User: How can a binder cover a mostly greasy protein surface while also satisfying the backbone groups and charges scattered across it? My target is the BTB domain of human Kelch-like protein 13, and the binder is an 81-residue minibinder.

Target: CDVTLMPGDTDDAFPVHRVMMASASDYFKAMFTGGMKEQDLMCIKLHGVSKVGLRKIIDFIYTAKLSLNM

Starting binder: GKLSKSQAKKIIQPLLQFAADNLALLVKANLLVNEEEEEEDEDEDEIEELIKIIEKLAKEAEEAVDELEEMFKRIIKLAKQ

Predicted structure:
């Protein structure tokens, strides 16, 4: 994994794969190919999102993507 | 089932895109705020306003994914019948 998302002010870390996210969204594709500094890619704090909410969002993306590949 | 795998995939693809797009926009907004917070000559009122917008986006994304999960479960159930 090469990007970590952190919900709110927690120390919880949700590692994700840039390739997976870019395949699901052109916004992620542009973000990861067009302008992020390497240090910004390590950990990204997300204001306002709960740990449970972020887990649900990430899990849905991965689950739906796997369903498309079956 | 009442849906073929091909039909189910055509419905699932936009749900996936919607969830991923919402997360991507949330990430982008947070990257902008994080850079502004590091600048010593930042406008604190502007940063606070941006954070409020991000919090609204985060709440909307969490609510949307709950609905997407329910729609996804229905689609899968119809494809398995």
């Amino acid at each position: 994994c090469d990007v970590t998302l952190m919900p709110g002010d927690t120390d919880d870390a949700f590692p994700v794969h840039r390739v997976m996210m870019a395949s699901a969204s052109d916004y992620f594709k542009a973000m990861f190919t067009g302008g992020m500094k390497e240090q910004d890619l390590m950990c990204i704090k997300l204001h306002g999102v709960s740990k449970v909410g972020l887990r649900k969002i990430i899990d849905f993306i991965y689950t739906a993507k796997l369903s498309l590949n079956m | 089932g009442k849906l073929s795998k091909s039909q189910a995939k055509k419905i699932i693809q936009p749900l996936l895109q919607f969830a991923a797009d919402n997360l991507a926009l949330l990430v982008k907004a947070n990257l902008l705020v994080n850079e502004e917070e590091e600048e010593e000559d930042e406008d604190e009122d502007e940063i606070e306003e941006l954070i409020k917008i991000i919090e609204k986006l985060a709440k909307e994304a969490e609510e949307a994914v709950d609905e997407l999960e329910e729609m996804f479960k229905r689609i899968i159930k119809l494809a398995k019948q």

Model: It has to match both shape and polarity, here using two helices. All structures and binding changes that follow are computed predictions, with no measurement behind them. Each variant is compared with the baseline, the best design so far.

User: What do the binder swaps I12L, L16W and V27E do together?

Model: In helix 1, I12 touches target A64 and L68, L16 meets target A24, I61, A64 and K65, and V27 meets target F28, M31 and I44. The predicted loss is large. No reliable pose emerges, but tryptophan may crowd its site, and glutamate may bury a charge.

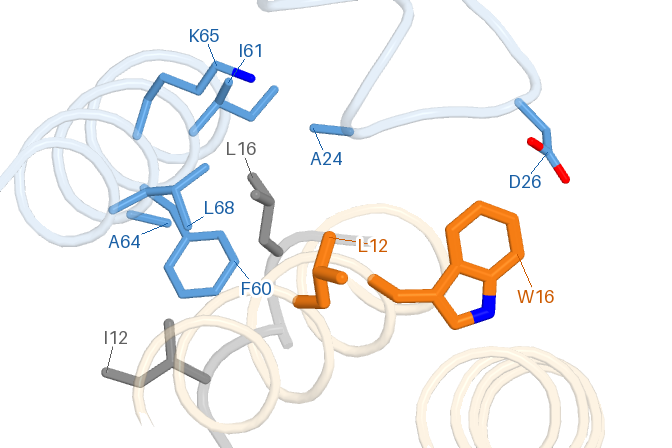
L16W and I12L near target I61, A64 and L68, with old side chains gray, new ones orange and target residues blue. Dashes in these pictures mark polar contacts in a single prediction; a bond that most other predictions lack is treated as absent in the text.

User: What about A20V, E37P and A58Q?

Model: A20 sits against target A24, S25 and I61, E37 grazes target H47, and A58 in helix 2 meets target G48 and V49. Computed binding drops sharply, leaving the pose uncertain. Crowding at either alanine site or a proline kink could be responsible.

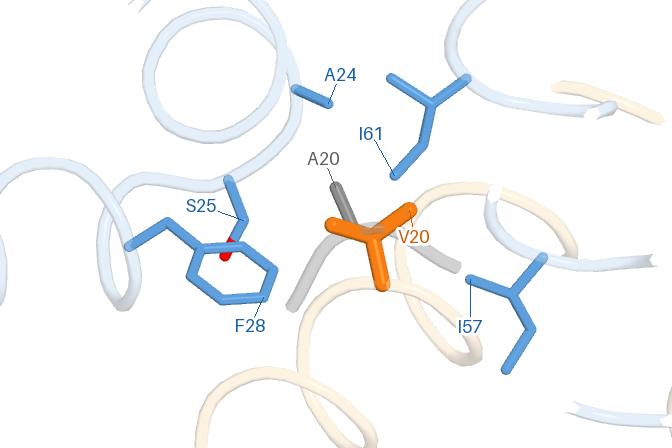
A20V beside target A24, S25 and I61.

User: And binder L68D alone?

Model: This helix 2 leucine rests on target F60. Predicted affinity is far lower. The new contacts are unresolved, but aspartate is probably a poor cover for a nonpolar ring.

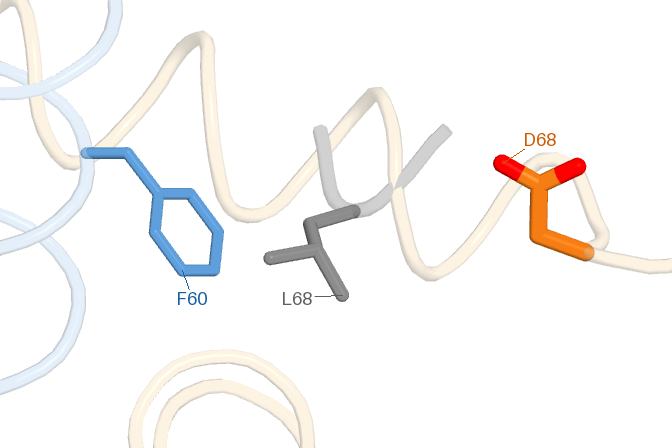
L68D overlaid on the earlier pose, beside target F60.

User: How do N34E, E69T and F72K fare?

Model: N34 skims target K45 and H47, E69 skims target K56 and F60, and F72 covers target F60, T63, A64 and S67. They bring a large predicted loss and no dependable structure. Losing the aromatic cover is a plausible cause, though it isn't isolated.

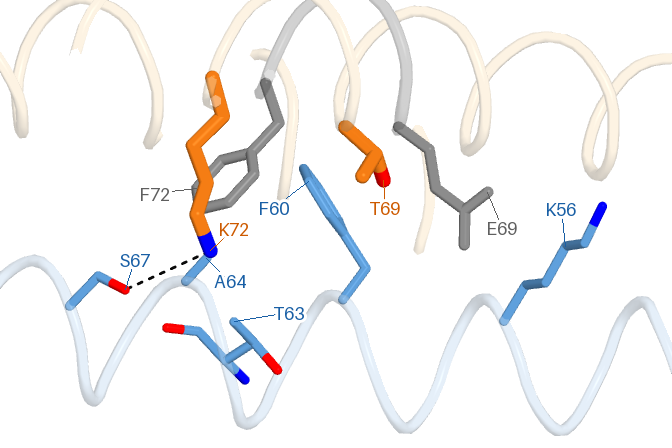
F72K and E69T near target K56, F60 and T63.

User: Take D21N, L23V and L25Y.

Model: D21 hydrogen-bonds to target S25 and, like L25, touches target Y27, while L23 reaches target L5, F28 and I57. Computed binding falls steeply, with no clear placement. Valine may fall short, or asparagine may weaken the hydrogen bond.

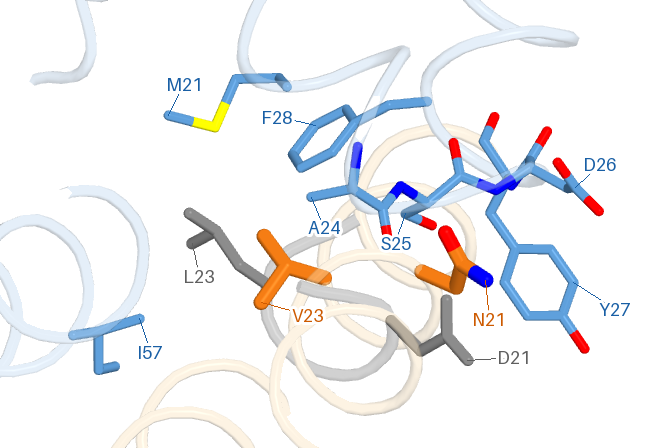
L23V and D21N on the earlier pose, near target S25, F28 and I57.

User: What happens with K9R, Q13R and N34K?

Model: K9 hydrogen-bonds to the backbone of target L68 and M70, Q13 brushes target L68, and N34 brushes target K45 and H47. Predicted affinity is much lower, and the arrangement is uncertain. Arginine might not reproduce lysine's bonding geometry, but the swaps can't be separated.

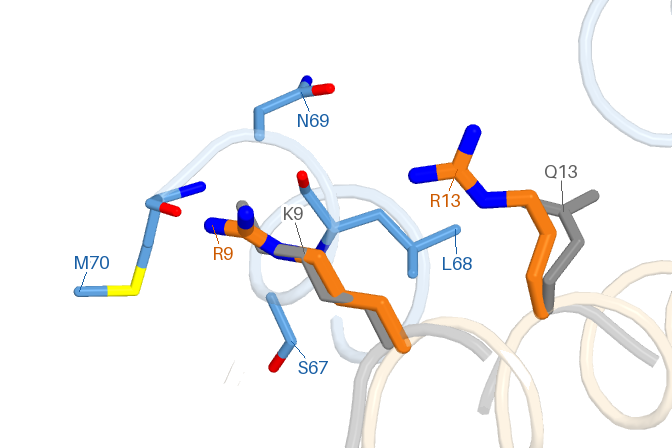
K9R and Q13R on the earlier pose, near target L68 and M70.

User: And K28M?

Model: K28, in helix 1, only grazes target M31. The swap gives a large predicted loss. Methionine settles against M31, while binder E62 loses its hydrogen bond to the target S50 backbone. These modest changes don't readily explain so big a drop.

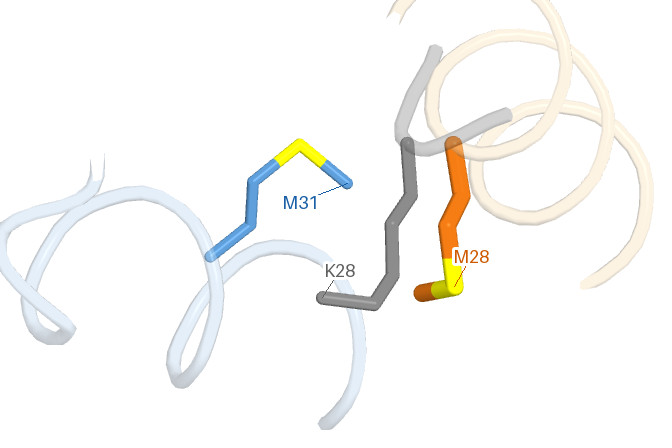
K28M beside target M31.

User: What does A20L do?

Model: A20 lies close against target A24, S25 and I61. Computed binding goes far down. Leucine reaches target M21, A24 and I61, and binder K28 picks up target Y27. However, binder D21 loses target S25 and Y27, and binder L16 loses target A24. The extra bulk seems to displace its neighbours.

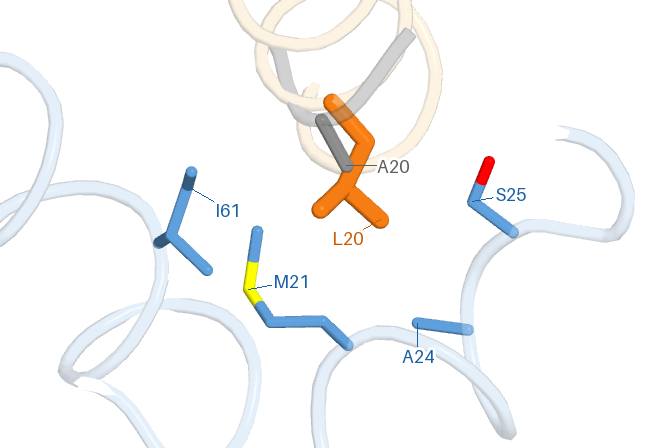
A20L among target M21, A24, S25 and I61.

User: How about I51K?

Model: I51, in helix 2, leans on target H47. Predicted affinity is essentially unchanged, so the starting design remains the baseline. Lysine hardly reaches H47, and helix 2 loses other contacts with target H47, G48 and the S50 backbone. Binder V27 and N30 gain target L46 and H47 respectively, perhaps compensating.

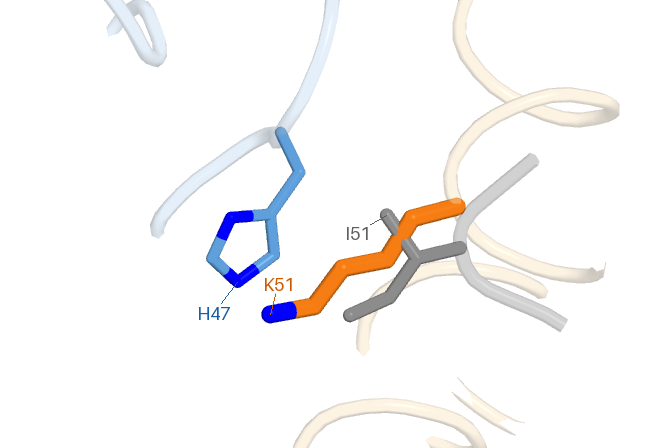
I51K beside target H47.

User: Consider binder A24V, N30Q and E37T.

Model: Binder A24 faces target Y27 and F28. N30 touches target K45 and L46 and hydrogen-bonds to the backbone of target H47, a residue E37 skims. The predicted loss is large, with no trustworthy pose. Valine may crowd the rings, or the longer glutamine may misplace its amide.

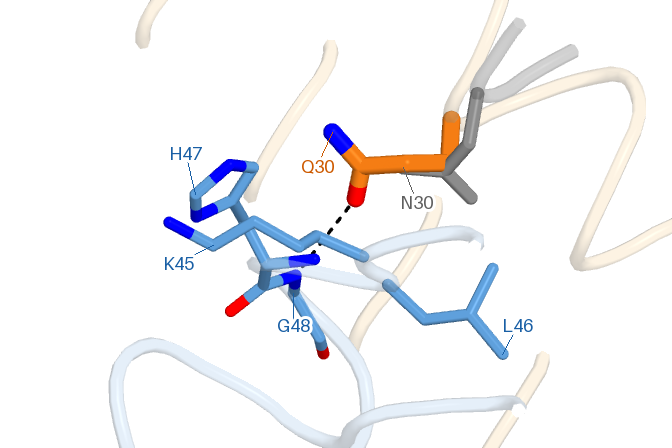
N30Q near target K45, L46 and H47.

User: And A19L, A24I and A58P?

Model: These alanines meet target F60, target Y27 and F28, and target G48 and V49, respectively. Computed binding drops heavily. The geometry is unsettled, but added bulk and a helix-breaking proline are both suspects.

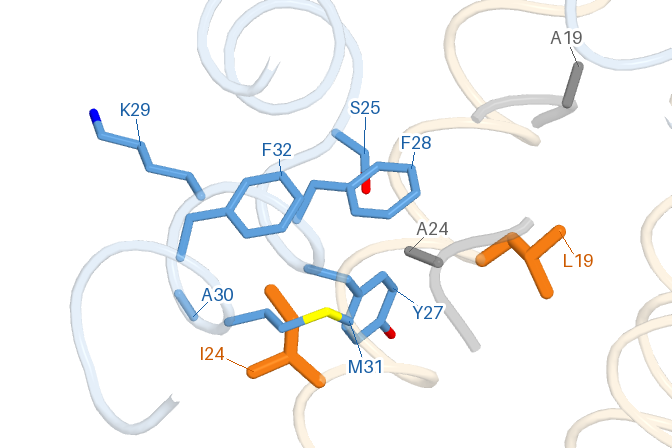
A24I and A19L on the earlier pose, with target Y27, F28 and M31.

User: What comes of E35G?

Model: E35, in helix 1, has no lasting contact with the target. Predicted affinity is far lower, and the binder can't be placed reliably. Contacts don't explain this, although glycine may loosen the helix.

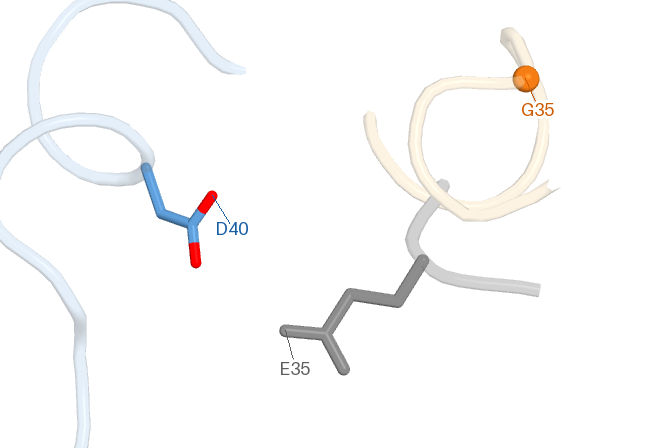
E35G on the earlier pose, with target D40.

User: What about E62I?

Model: E62, in helix 2, hydrogen-bonds to the side chain and backbone of target S50 and touches target G53. A large predicted loss follows, without a credible pose. Isoleucine's side chain cannot form those bonds, which probably matters.

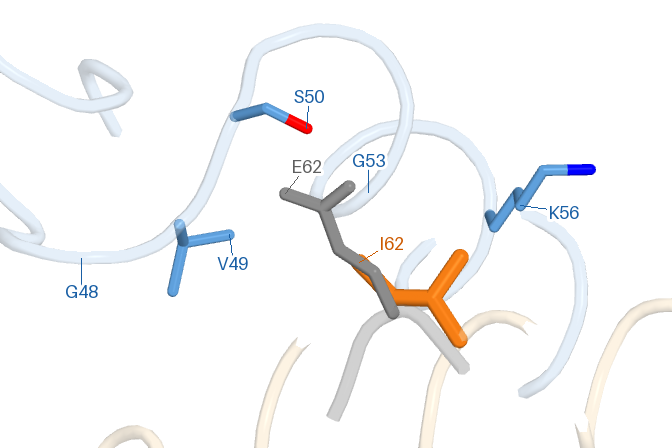
E62I near target V49, S50 and G53.

User: And V33L?

Model: V33, in helix 1, lightly brushes target H47. Computed binding goes up, and this variant becomes the baseline. Leucine itself makes no persistent target contact, but binder L26 now meets target V49, and binder V27 adds target L46. The benefit looks indirect, perhaps because leucine suits a helix better than valine does.

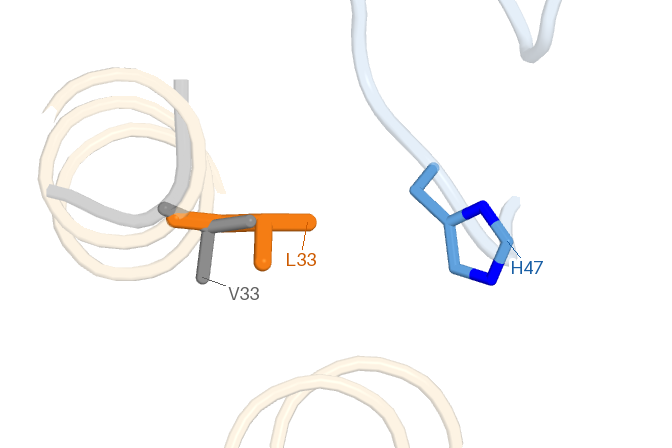
V33L near target H47.

User: From there, what do L33D, A58Q and F72Y do?

Model: L33 has no regular target partner, A58 adjoins target G48 and V49, and F72 covers target F60, T63, A64 and S67. Predicted affinity is much lower, with the pose in doubt. Aspartate could weaken the helix, while glutamine or tyrosine's hydroxyl could lack room.

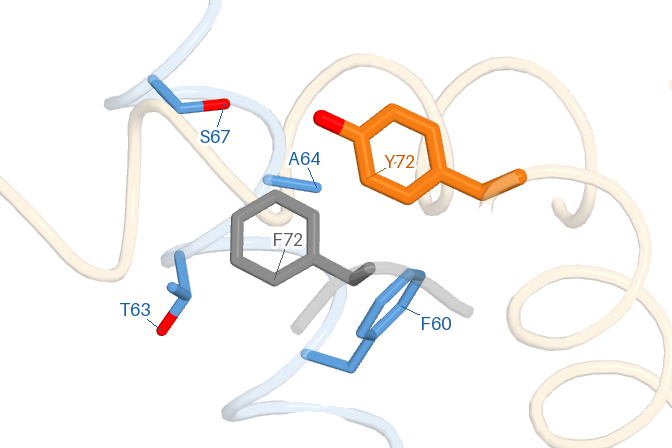
F72Y on the earlier pose, near target F60, T63, A64 and S67.

User: How do I12L, L15E and A24L fare?

Model: I12 contacts target A64 and L68, L15 now just skims target F60, and binder A24 faces target Y27 and F28. Computed binding falls sharply, and no firm pose results. Leucine may crowd target Y27 and F28, or glutamate may sit poorly near F60.

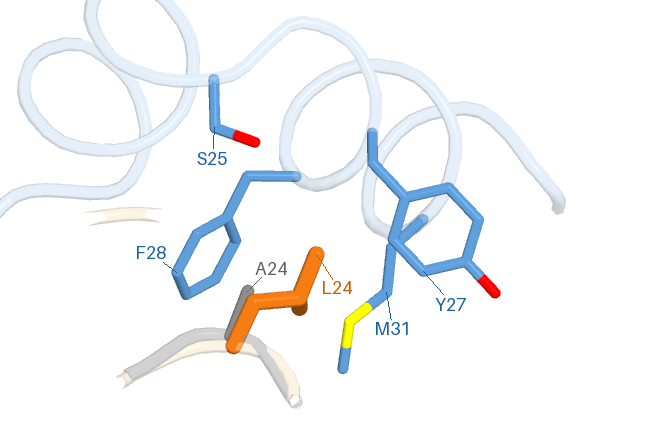
A24L beside target Y27 and F28.

User: And V27K alone?

Model: V27 nestles among target F28, M31, I44 and L46. The predicted loss is large. The new contacts can't be assigned, but this nonpolar patch probably resists either charge, consistent with the variant containing V27E.

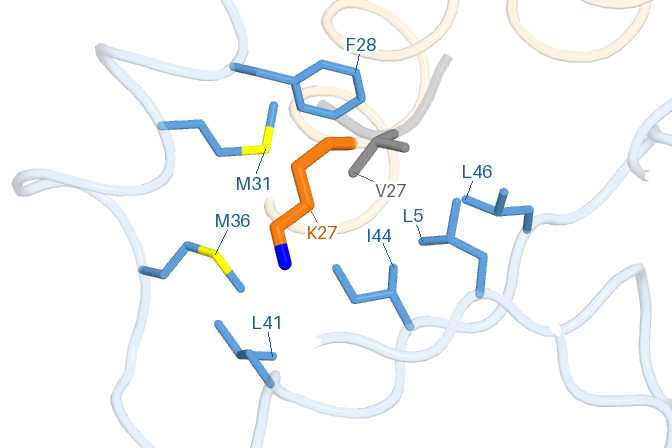
V27K on the earlier pose, among target F28, M31, I44 and L46.

User: Take L15V, L26M and E35A.

Model: L15 grazes target F60, L26 rests on target V49, and E35 has no stable target partner. Predicted affinity is far lower. Valine engages F60, but methionine only skims target L46 and I57. Binder L23 and L33 gain target I61 and H47 respectively, while binder K9 loses its bond to target M70 and Q13 leaves target L68. Helix 1 may be seated less well, though no single swap can be blamed.

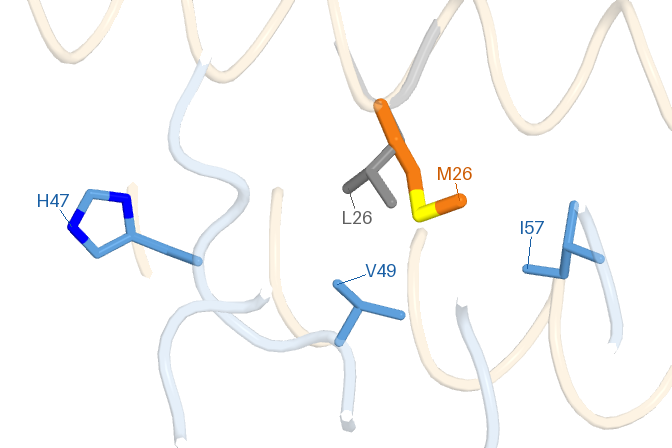
L26M near target H47, V49 and I57.

User: What about N34K, E49A and I51K?

Model: In the baseline, N34 and E49 make no sustained target contact, and I51 touches target H47. The result is a predicted gain, and all three swaps are kept. K34 forms a salt bridge with target D40, while A49 and K51 hold no steady contact. That charge pair plausibly helps, but it isn't isolated, and N34K also appears in the losing variant with K9R and Q13R.

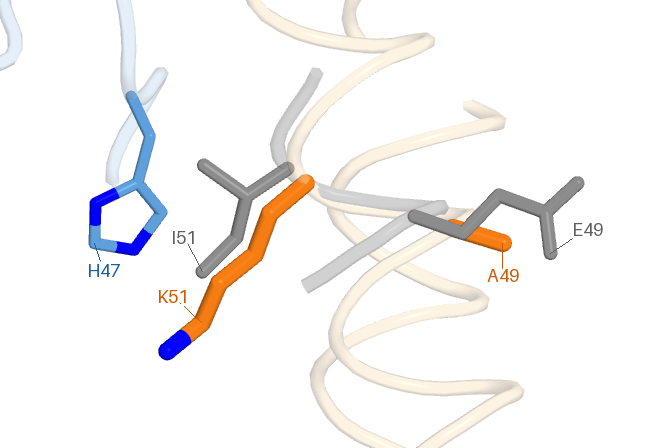
I51K and E49A, with target H47.

User: Which design is best overall?

Model: The one carrying V33L, N34K, E49A and I51K, whose predicted affinity is far higher than the starting binder's.

Final binder: GKLSKSQAKKIIQPLLQFAADNLALLVKANLLLKEEEEEEDEDEDEIEALKKIIEKLAKEAEEAVDELEEMFKRIIKLAKQ

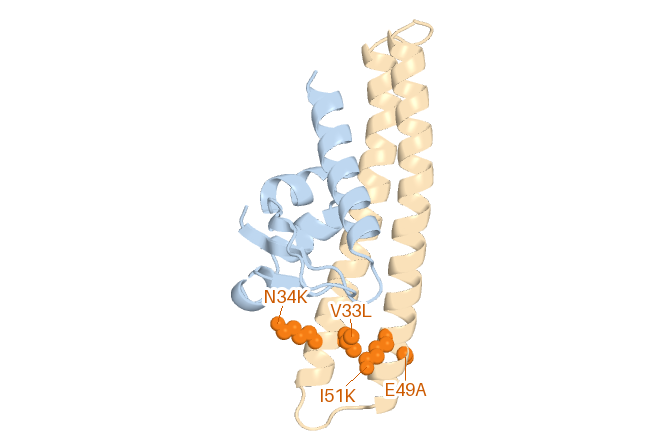
The final complex, with the target pale blue, the binder pale orange and the changed side chains as orange spheres.

User: So what does this target want from a binder?

Model: The predictions favor a nonpolar core: binder I12 and L16 around target A64, binder L23 and V27 around target F28, binder L26 on target V49, and binder V65, L68 and F72 around target F60. Small side chains appear to suit binder position 20 and, judging only from combined swaps, 19, 24 and 58.

Around that core, they favor matched polar groups: binder K9 and N30 bonding to target backbone, binder D21 and E62 bonding to target S25 and S50, and binder D66 and K34 pairing with target K56 and D40. Leucine is preferred to valine at binder position 33, despite lacking a steady contact.

They argue against charge at binder positions 27 and 68, bulk at 20, methionine at 28, a nonpolar residue at 62, and probably glycine or proline within the helices.